Nanobody design against a Desulfonauticus DUF503 protein

The site on this DUF503 domain-containing protein from Desulfonauticus posed a mixed chemical problem. Lysines, glutamates and amides surrounded a small nonpolar patch on a helix, and a neighbouring strand offered backbone groups for pairing. A nanobody had to cover the patch while finding partners for the polar groups around it.

Target sequence: MLIGVLKIKFKLHAVFSLKEKRKIAQSLKQKIKNKYNIAIAEVNHQDSLDFLEFGIVTISNKMNQIESILKKVQNYIEAMSSEEIIEIHTDFFGY

Starting nanobody: QVQLVESGGGLVQAGGTLKLSCAASGSTSDARALAWYRQAPGKQRELVASIYDDGDTDYADSVKGRFTISKDNAENTLYLRMNSLKPEDTAVYYCKAAYREGVRSVSYWGQGTQVTVSS

The predicted pose of the binder on its target:
Amino acid sequence: MLIGVLKIKFKLHAVFSLKEKRKIAQSLKQKIKNKYNIAIAEVNHQDSLDFLEFGIVTISNKMNQIESILKKVQNYIEAMSSEEIIEIHTDFFGY
Amino acid sequence: QVQLVESGGGLVQAGGTLKLSCAASGSTSDARALAWYRQAPGKQRELVASIYDDGDTDYADSVKGRFTISKDNAENTLYLRMNSLKPEDTAVYYCKAAYREGVRSVSYWGQGTQVTVSS
């Protein structure tokens, strides 16, 4: 079993409350989940007004399927996000 | 740095067709994503269509079957062909190009072109 991970960190420039940040985070998560069969969560910076960080995972028995899905998810986020993306990392694990 | 310039907007009757162009000063073949957005008065800017470096495309549900995104990497130009236009398609249309720079994603935006659809 192979696990693919995509971590994405956004810089938030005009967010003045955690309620406002949670709206941004929920909107982004829902758009990605609606389009791709992946699991997504906020994984760091929960109390920050300056940063938002998602972890995204998918599983498969084939590396090329994981690479394809993570590339498509990343490309979609780069197309649709209004927030500045300051870090994008991928990783792969055998399990 | 990439500059993006939209053209082809204008006034058209409902049911009509327009083709928007976005000329890029940089390589469109190097872009991870190229996209059209639109913004109607008093509304948030919304994604209309996107085309990716592998040629795959995405469309908003409201424009599926009516709009076609395409690119010409030899001319560094992004297109949006809009058929069966409706008054609700009235907006300023913007192009966006997203590039990967190391671990960062960097995006560039055009200044917009007005599309007005009369009933």

All structures and binding effects here were computed, not measured. Numbering runs sequentially along each chain and follows no antibody scheme. A script chose the swaps and applied them to the working design, the best so far, which at first was the starting nanobody.

Candidate 1. Y52E in CDR2 was combined with R100E in CDR3. The variant was expected to bind far more weakly than the working design. Binder Y52 had rested against target N75, Y76 and A79, while R100 had hydrogen-bonded to target Q74 and touched I88. The variant could not be placed reliably, so its contacts were unknown, and neither swap could be blamed alone.

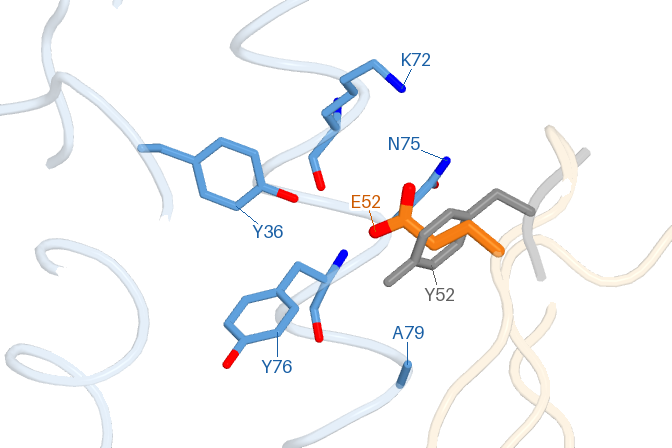
Y52E near target N75, Y76 and A79, with the old side chain gray, the new one orange and target residues blue. Each close-up shows one of several predicted models, with close polar atoms joined by dashes; a bond that most other predictions lack is treated as absent in the text.

Candidate 2. Y52L alone left the predicted hold on the target looser. No dependable pose emerged. Leucine is nonpolar but lacks tyrosine's flat ring and hydroxyl, which suggested that the target surface at N75, Y76 and A79 needed more than hydrophobicity.

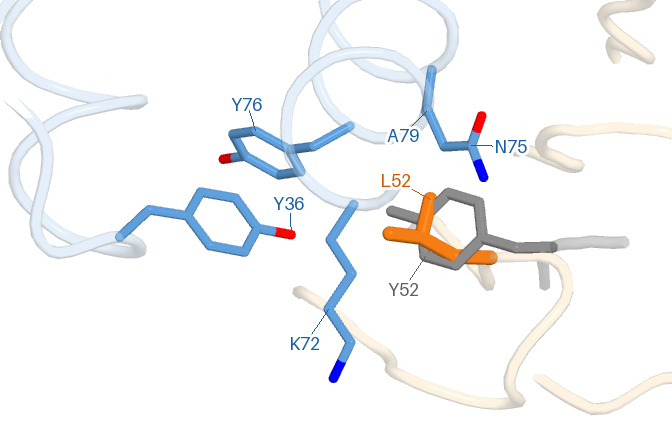
Y52L beside target N75, Y76 and A79.

Candidate 3. With R100K, computed affinity came out far behind the working design's. Lysine kept the charge, so charge alone apparently could not replace arginine's contacts with target Q74 and I88. The variant's placement was too uncertain to show more.

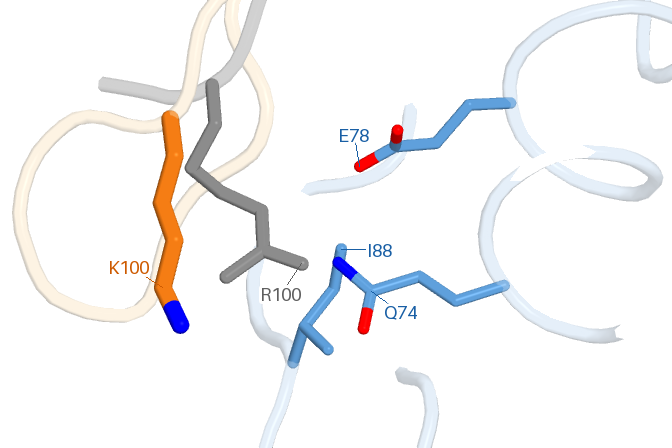
R100K with target Q74, E78 and I88.

Candidate 4. D58R in CDR2 came with Y99F in CDR3, and much weaker binding was expected. Binder D58 had formed a salt bridge with target K35, whereas Y99 had only grazed target E78. Repulsion between arginine and lysine was a plausible cause, but the swaps were not separated and no trustworthy pose was found.

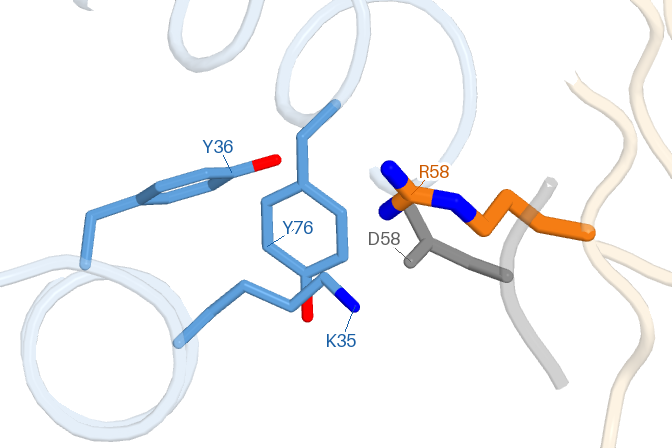
D58R near target K35, Y36 and Y76.

Candidate 5. R32F in CDR1 and K96S in CDR3 left the modelled hold far looser. Binder R32 had hydrogen-bonded to target N75 and paired with E78. Binder K96 had bonded to the target backbone at E78, A79 and S81, where the helix ends. The new contacts were unresolved, but phenylalanine cannot donate such bonds and serine was probably too short to reach.

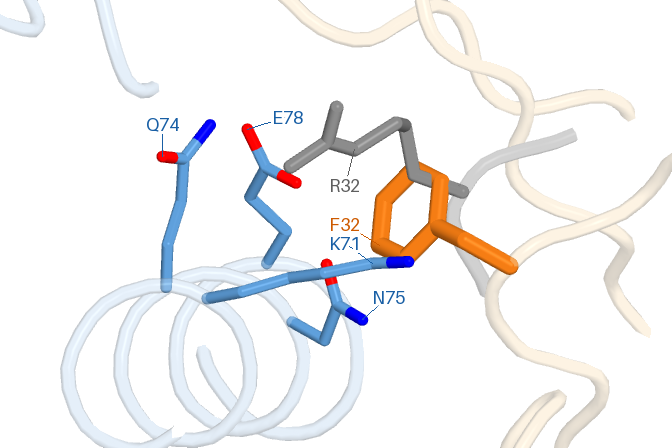
R32F among target K71, Q74, N75 and E78.

Candidate 6. The predicted affinity of D58E came out far behind, with no settled binding geometry. Since the charge was unchanged, the salt bridge to target K35, or the binder's local shape, seemed to depend on aspartate's shorter length.

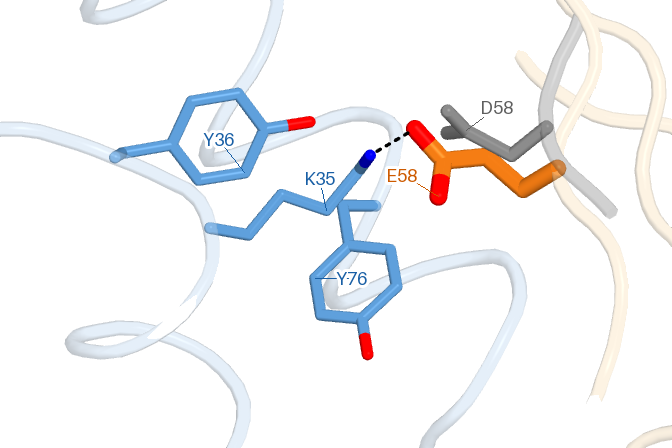
D58E near target K35, Y36 and Y76.

Candidate 7. The CDR2 variant D56Y was expected to bind far more weakly. Binder D56 had only brushed target K72, and the variant could not be positioned with confidence, so the contacts did not explain the drop. Losing an acid near that lysine may have mattered.

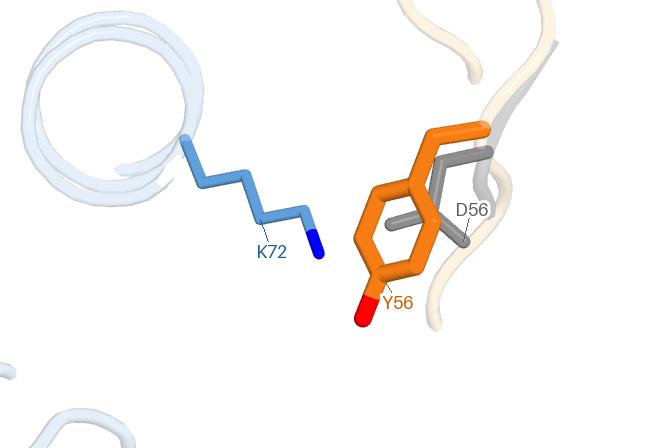
D56Y beside target K72.

Candidate 8. S105L in CDR3 left the predicted hold much looser. Binder S105 had nestled against target E78 and I85, hydrogen-bonding to the glutamate and pairing backbone to backbone with I85. Leucine removed the hydroxyl and may have crowded that pairing, though no reliable pose showed it.

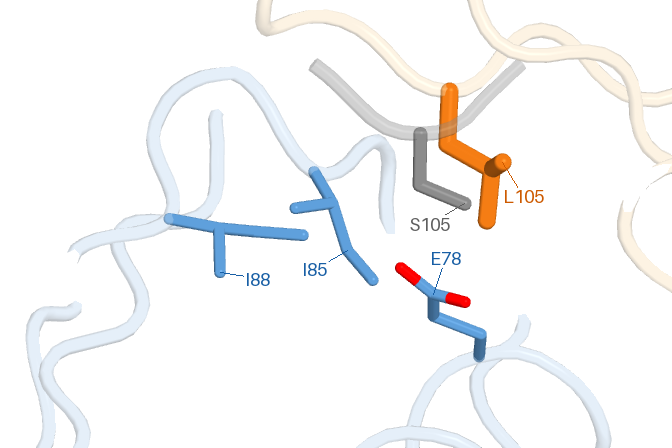
S105L with target E78, I85 and I88.

Candidate 9. With K96R and R100Q together, computed affinity came out far ahead. Binder R96 bonded to the target backbone at A79 and S81, and Q100 preserved the hydrogen bond to target Q74 and the contact with I88. Elsewhere, binder D54 gained a salt bridge to target K72 and binder R32 met target Q74, while binder S105 lost its packing against target E78. Glutamine may have helped by keeping the contacts without a positive charge, but this pair could not settle the credit. Both swaps entered the working design.

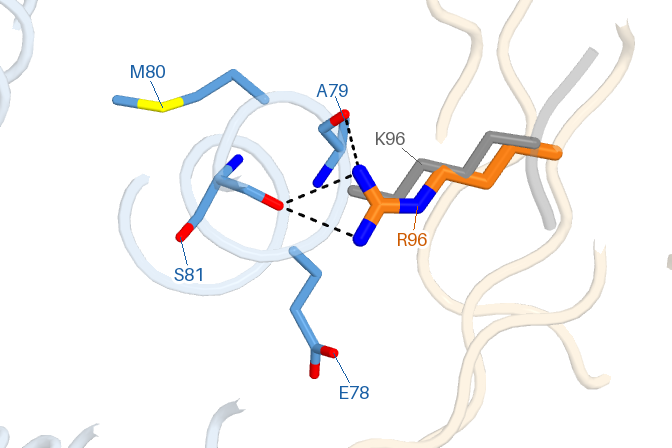
K96R beside target E78, A79, M80 and S81.

Candidate 10. S105R was expected to bind far more weakly than the new working design, and its pose was uncertain. Arginine could in principle have paired with target E78. Taken with the leucine result, the loss suggested that there was little room beside the backbone pairing with target I85.

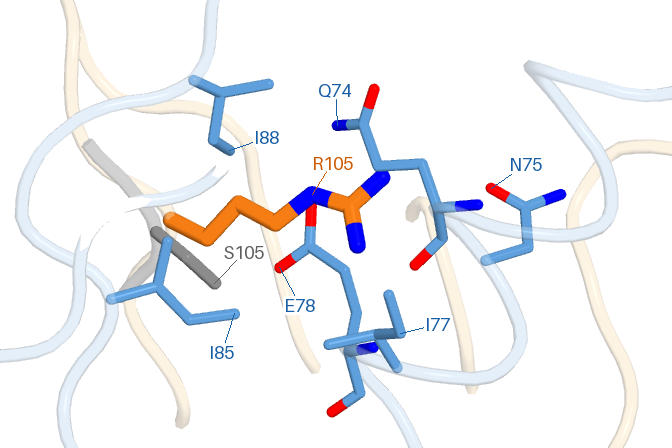
S105R laid onto the earlier design's pose, near target Q74, E78, I85 and I88.

Candidate 11. V103T in CDR3 left the modelled hold tighter. The backbone hydrogen bond to target I88 persisted, while valine's contact with target H89 disappeared. That did not explain the gain, although a hydroxyl on a similarly branched side chain may have suited a partly exposed strand edge. T103 was carried forward.

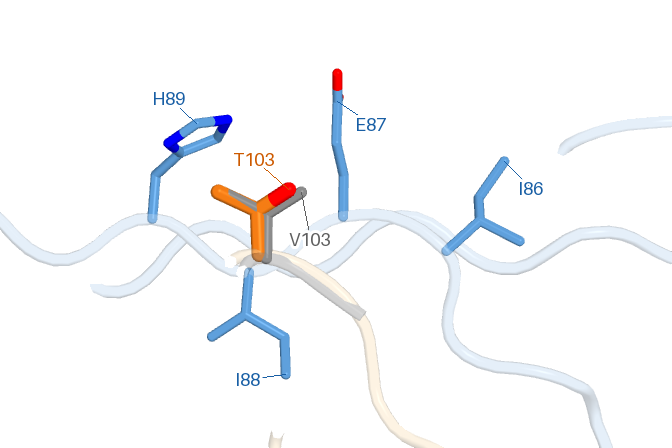
V103T along target I86, E87, I88 and H89.

Candidate 12. With A98Y and S105L, both in CDR3, predicted affinity came out far behind. Both small binder residues had lain against target E78, and the bulkier variant found no convincing placement. S105L had already been unfavourable alone, so the effect of A98Y remained unknown.

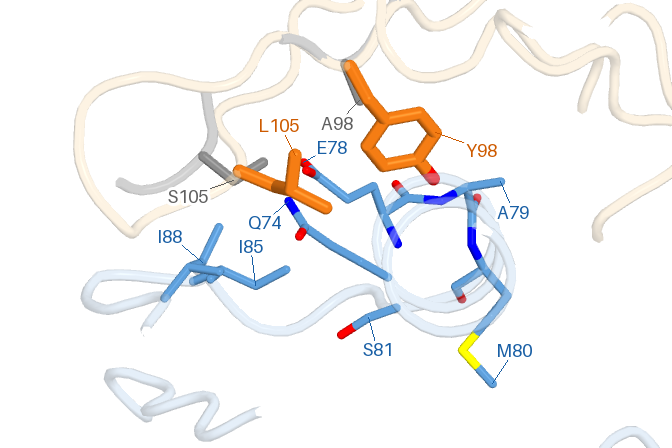
S105L and A98Y laid onto the earlier design's pose, near target E78, A79 and I85.

Candidate 13. The reversion R96K was expected to bind about as tightly as the working design. In these models, either residue bonded to the target backbone at E78, A79 and S81, although with lysine, binder R32 lost its salt bridge to target E78. Either cation seemed to suit the carbonyls at the helix end, which pointed to R100Q as the main contributor in candidate 9. R96 stayed.

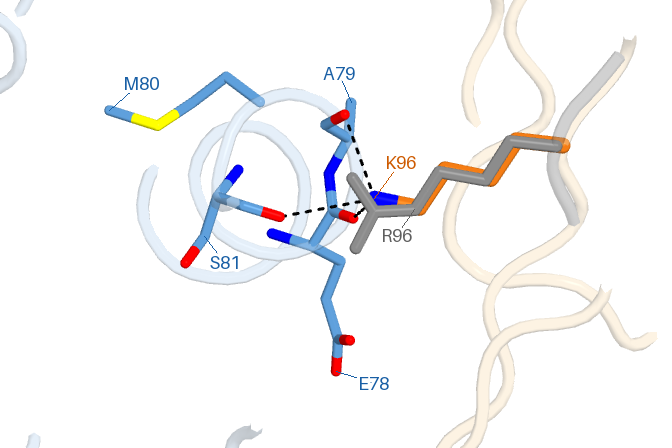
R96K beside target E78, A79, M80 and S81.

Candidate 14. D56S left the computed hold far looser. By now binder D56 formed a salt bridge with target K72, whereas serine made no lasting contact. Binder D54 also lost its bridge to that lysine, and binder A33 its contact with target E78. With both a small and a large neutral replacement disfavoured, the negative charge was probably what counted.

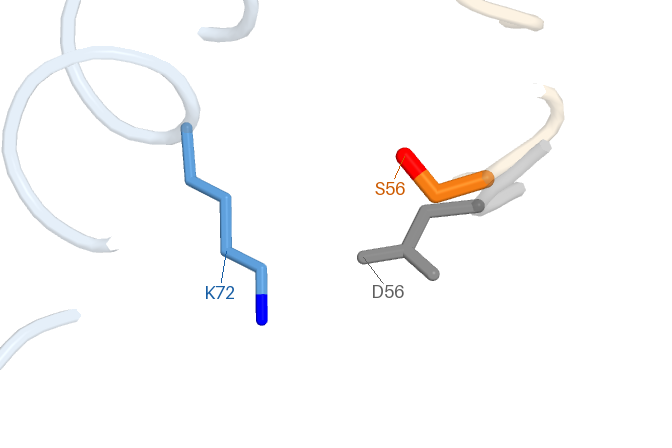
D56S beside target K72.

Candidate 15. The predicted affinity of R32N came out ahead. Arginine had lain along target Q74 and N75, bonding to N75 and forming a salt bridge with E78. Asparagine instead hydrogen-bonded to target K71 and E78 and sat against the latter. Binder S105 regained packing against that glutamate, while binder A33 lost it. An amide both donates and accepts hydrogen bonds, which plausibly suited a spot between opposite charges. N32 was carried forward.

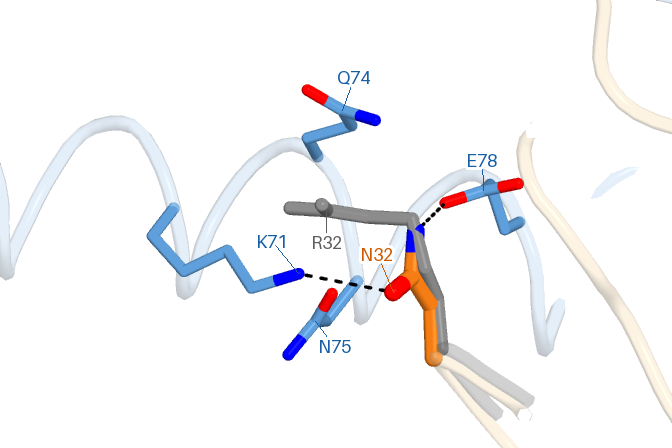
R32N among target K71, Q74, N75 and E78.

Candidate 16. The reversion Q100R was expected to bind far more weakly. Arginine kept the contacts with target Q74 and I88 and added a bond to the I88 backbone. Binder Y37 also gained a bond to the target M80 backbone, and binder T103 touched target H89. However, binder N32 lost its hydrogen bonds to target K71 and E78, which may have outweighed those additions. Q100 stayed.

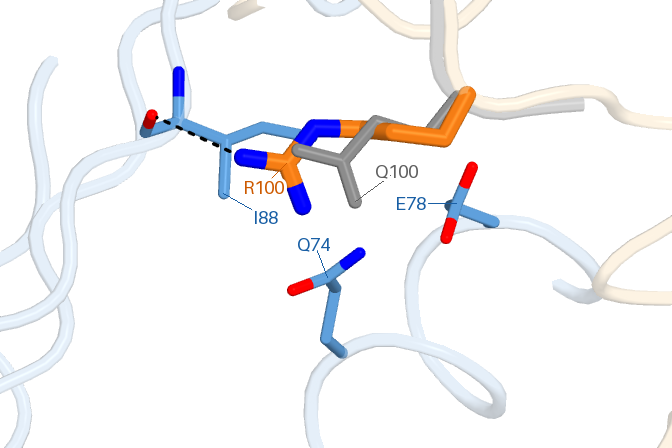
Q100R with target Q74, E78 and I88.

The best design was candidate 15, carrying R32N, K96R, R100Q and V103T. It was predicted to bind far better than the starting nanobody, with a confidently modelled interface.

Final sequence: QVQLVESGGGLVQAGGTLKLSCAASGSTSDANALAWYRQAPGKQRELVASIYDDGDTDYADSVKGRFTISKDNAENTLYLRMNSLKPEDTAVYYCRAAYQEGTRSVSYWGQGTQVTVSS

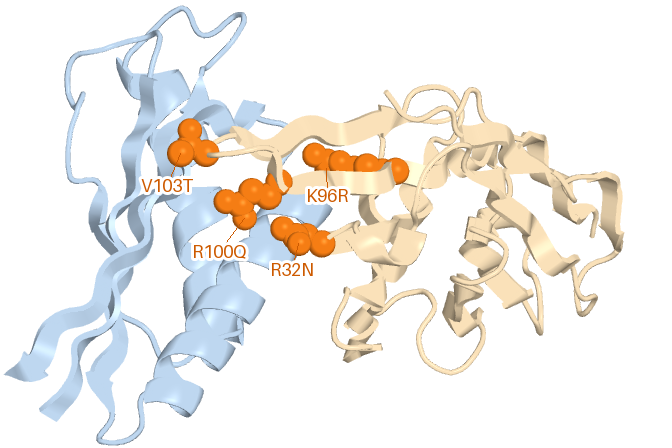
The whole final complex, with the target pale blue, the binder pale orange and side chains that differ from the start as orange spheres.

Along the target helix, the predictions favoured an aromatic residue at binder position 52, against target N75, Y76 and A79. Binder A33, Y37 and L47, none of them varied, completed the cover of target A79 and M80. Aspartates suited the target's lysines: binder D58 faced K35, D56 faced K72, and the untested D53 and D54 paired with K71 and K72. Either lysine or arginine at binder position 96 served the backbone at the helix end.

Neutral amides were favoured over arginine at binder position 32, between target K71 and E78, and at position 100, beside target Q74 and I88. Along the target strand, the predictions favoured backbone pairing through threonine at binder position 103 and a small serine at 105, with the unvaried R104 bridging to target E84. They argued against bulk at binder position 105, leucine at 52, a cation at 100, removing the acid at 56, and even lengthening the acid at 58.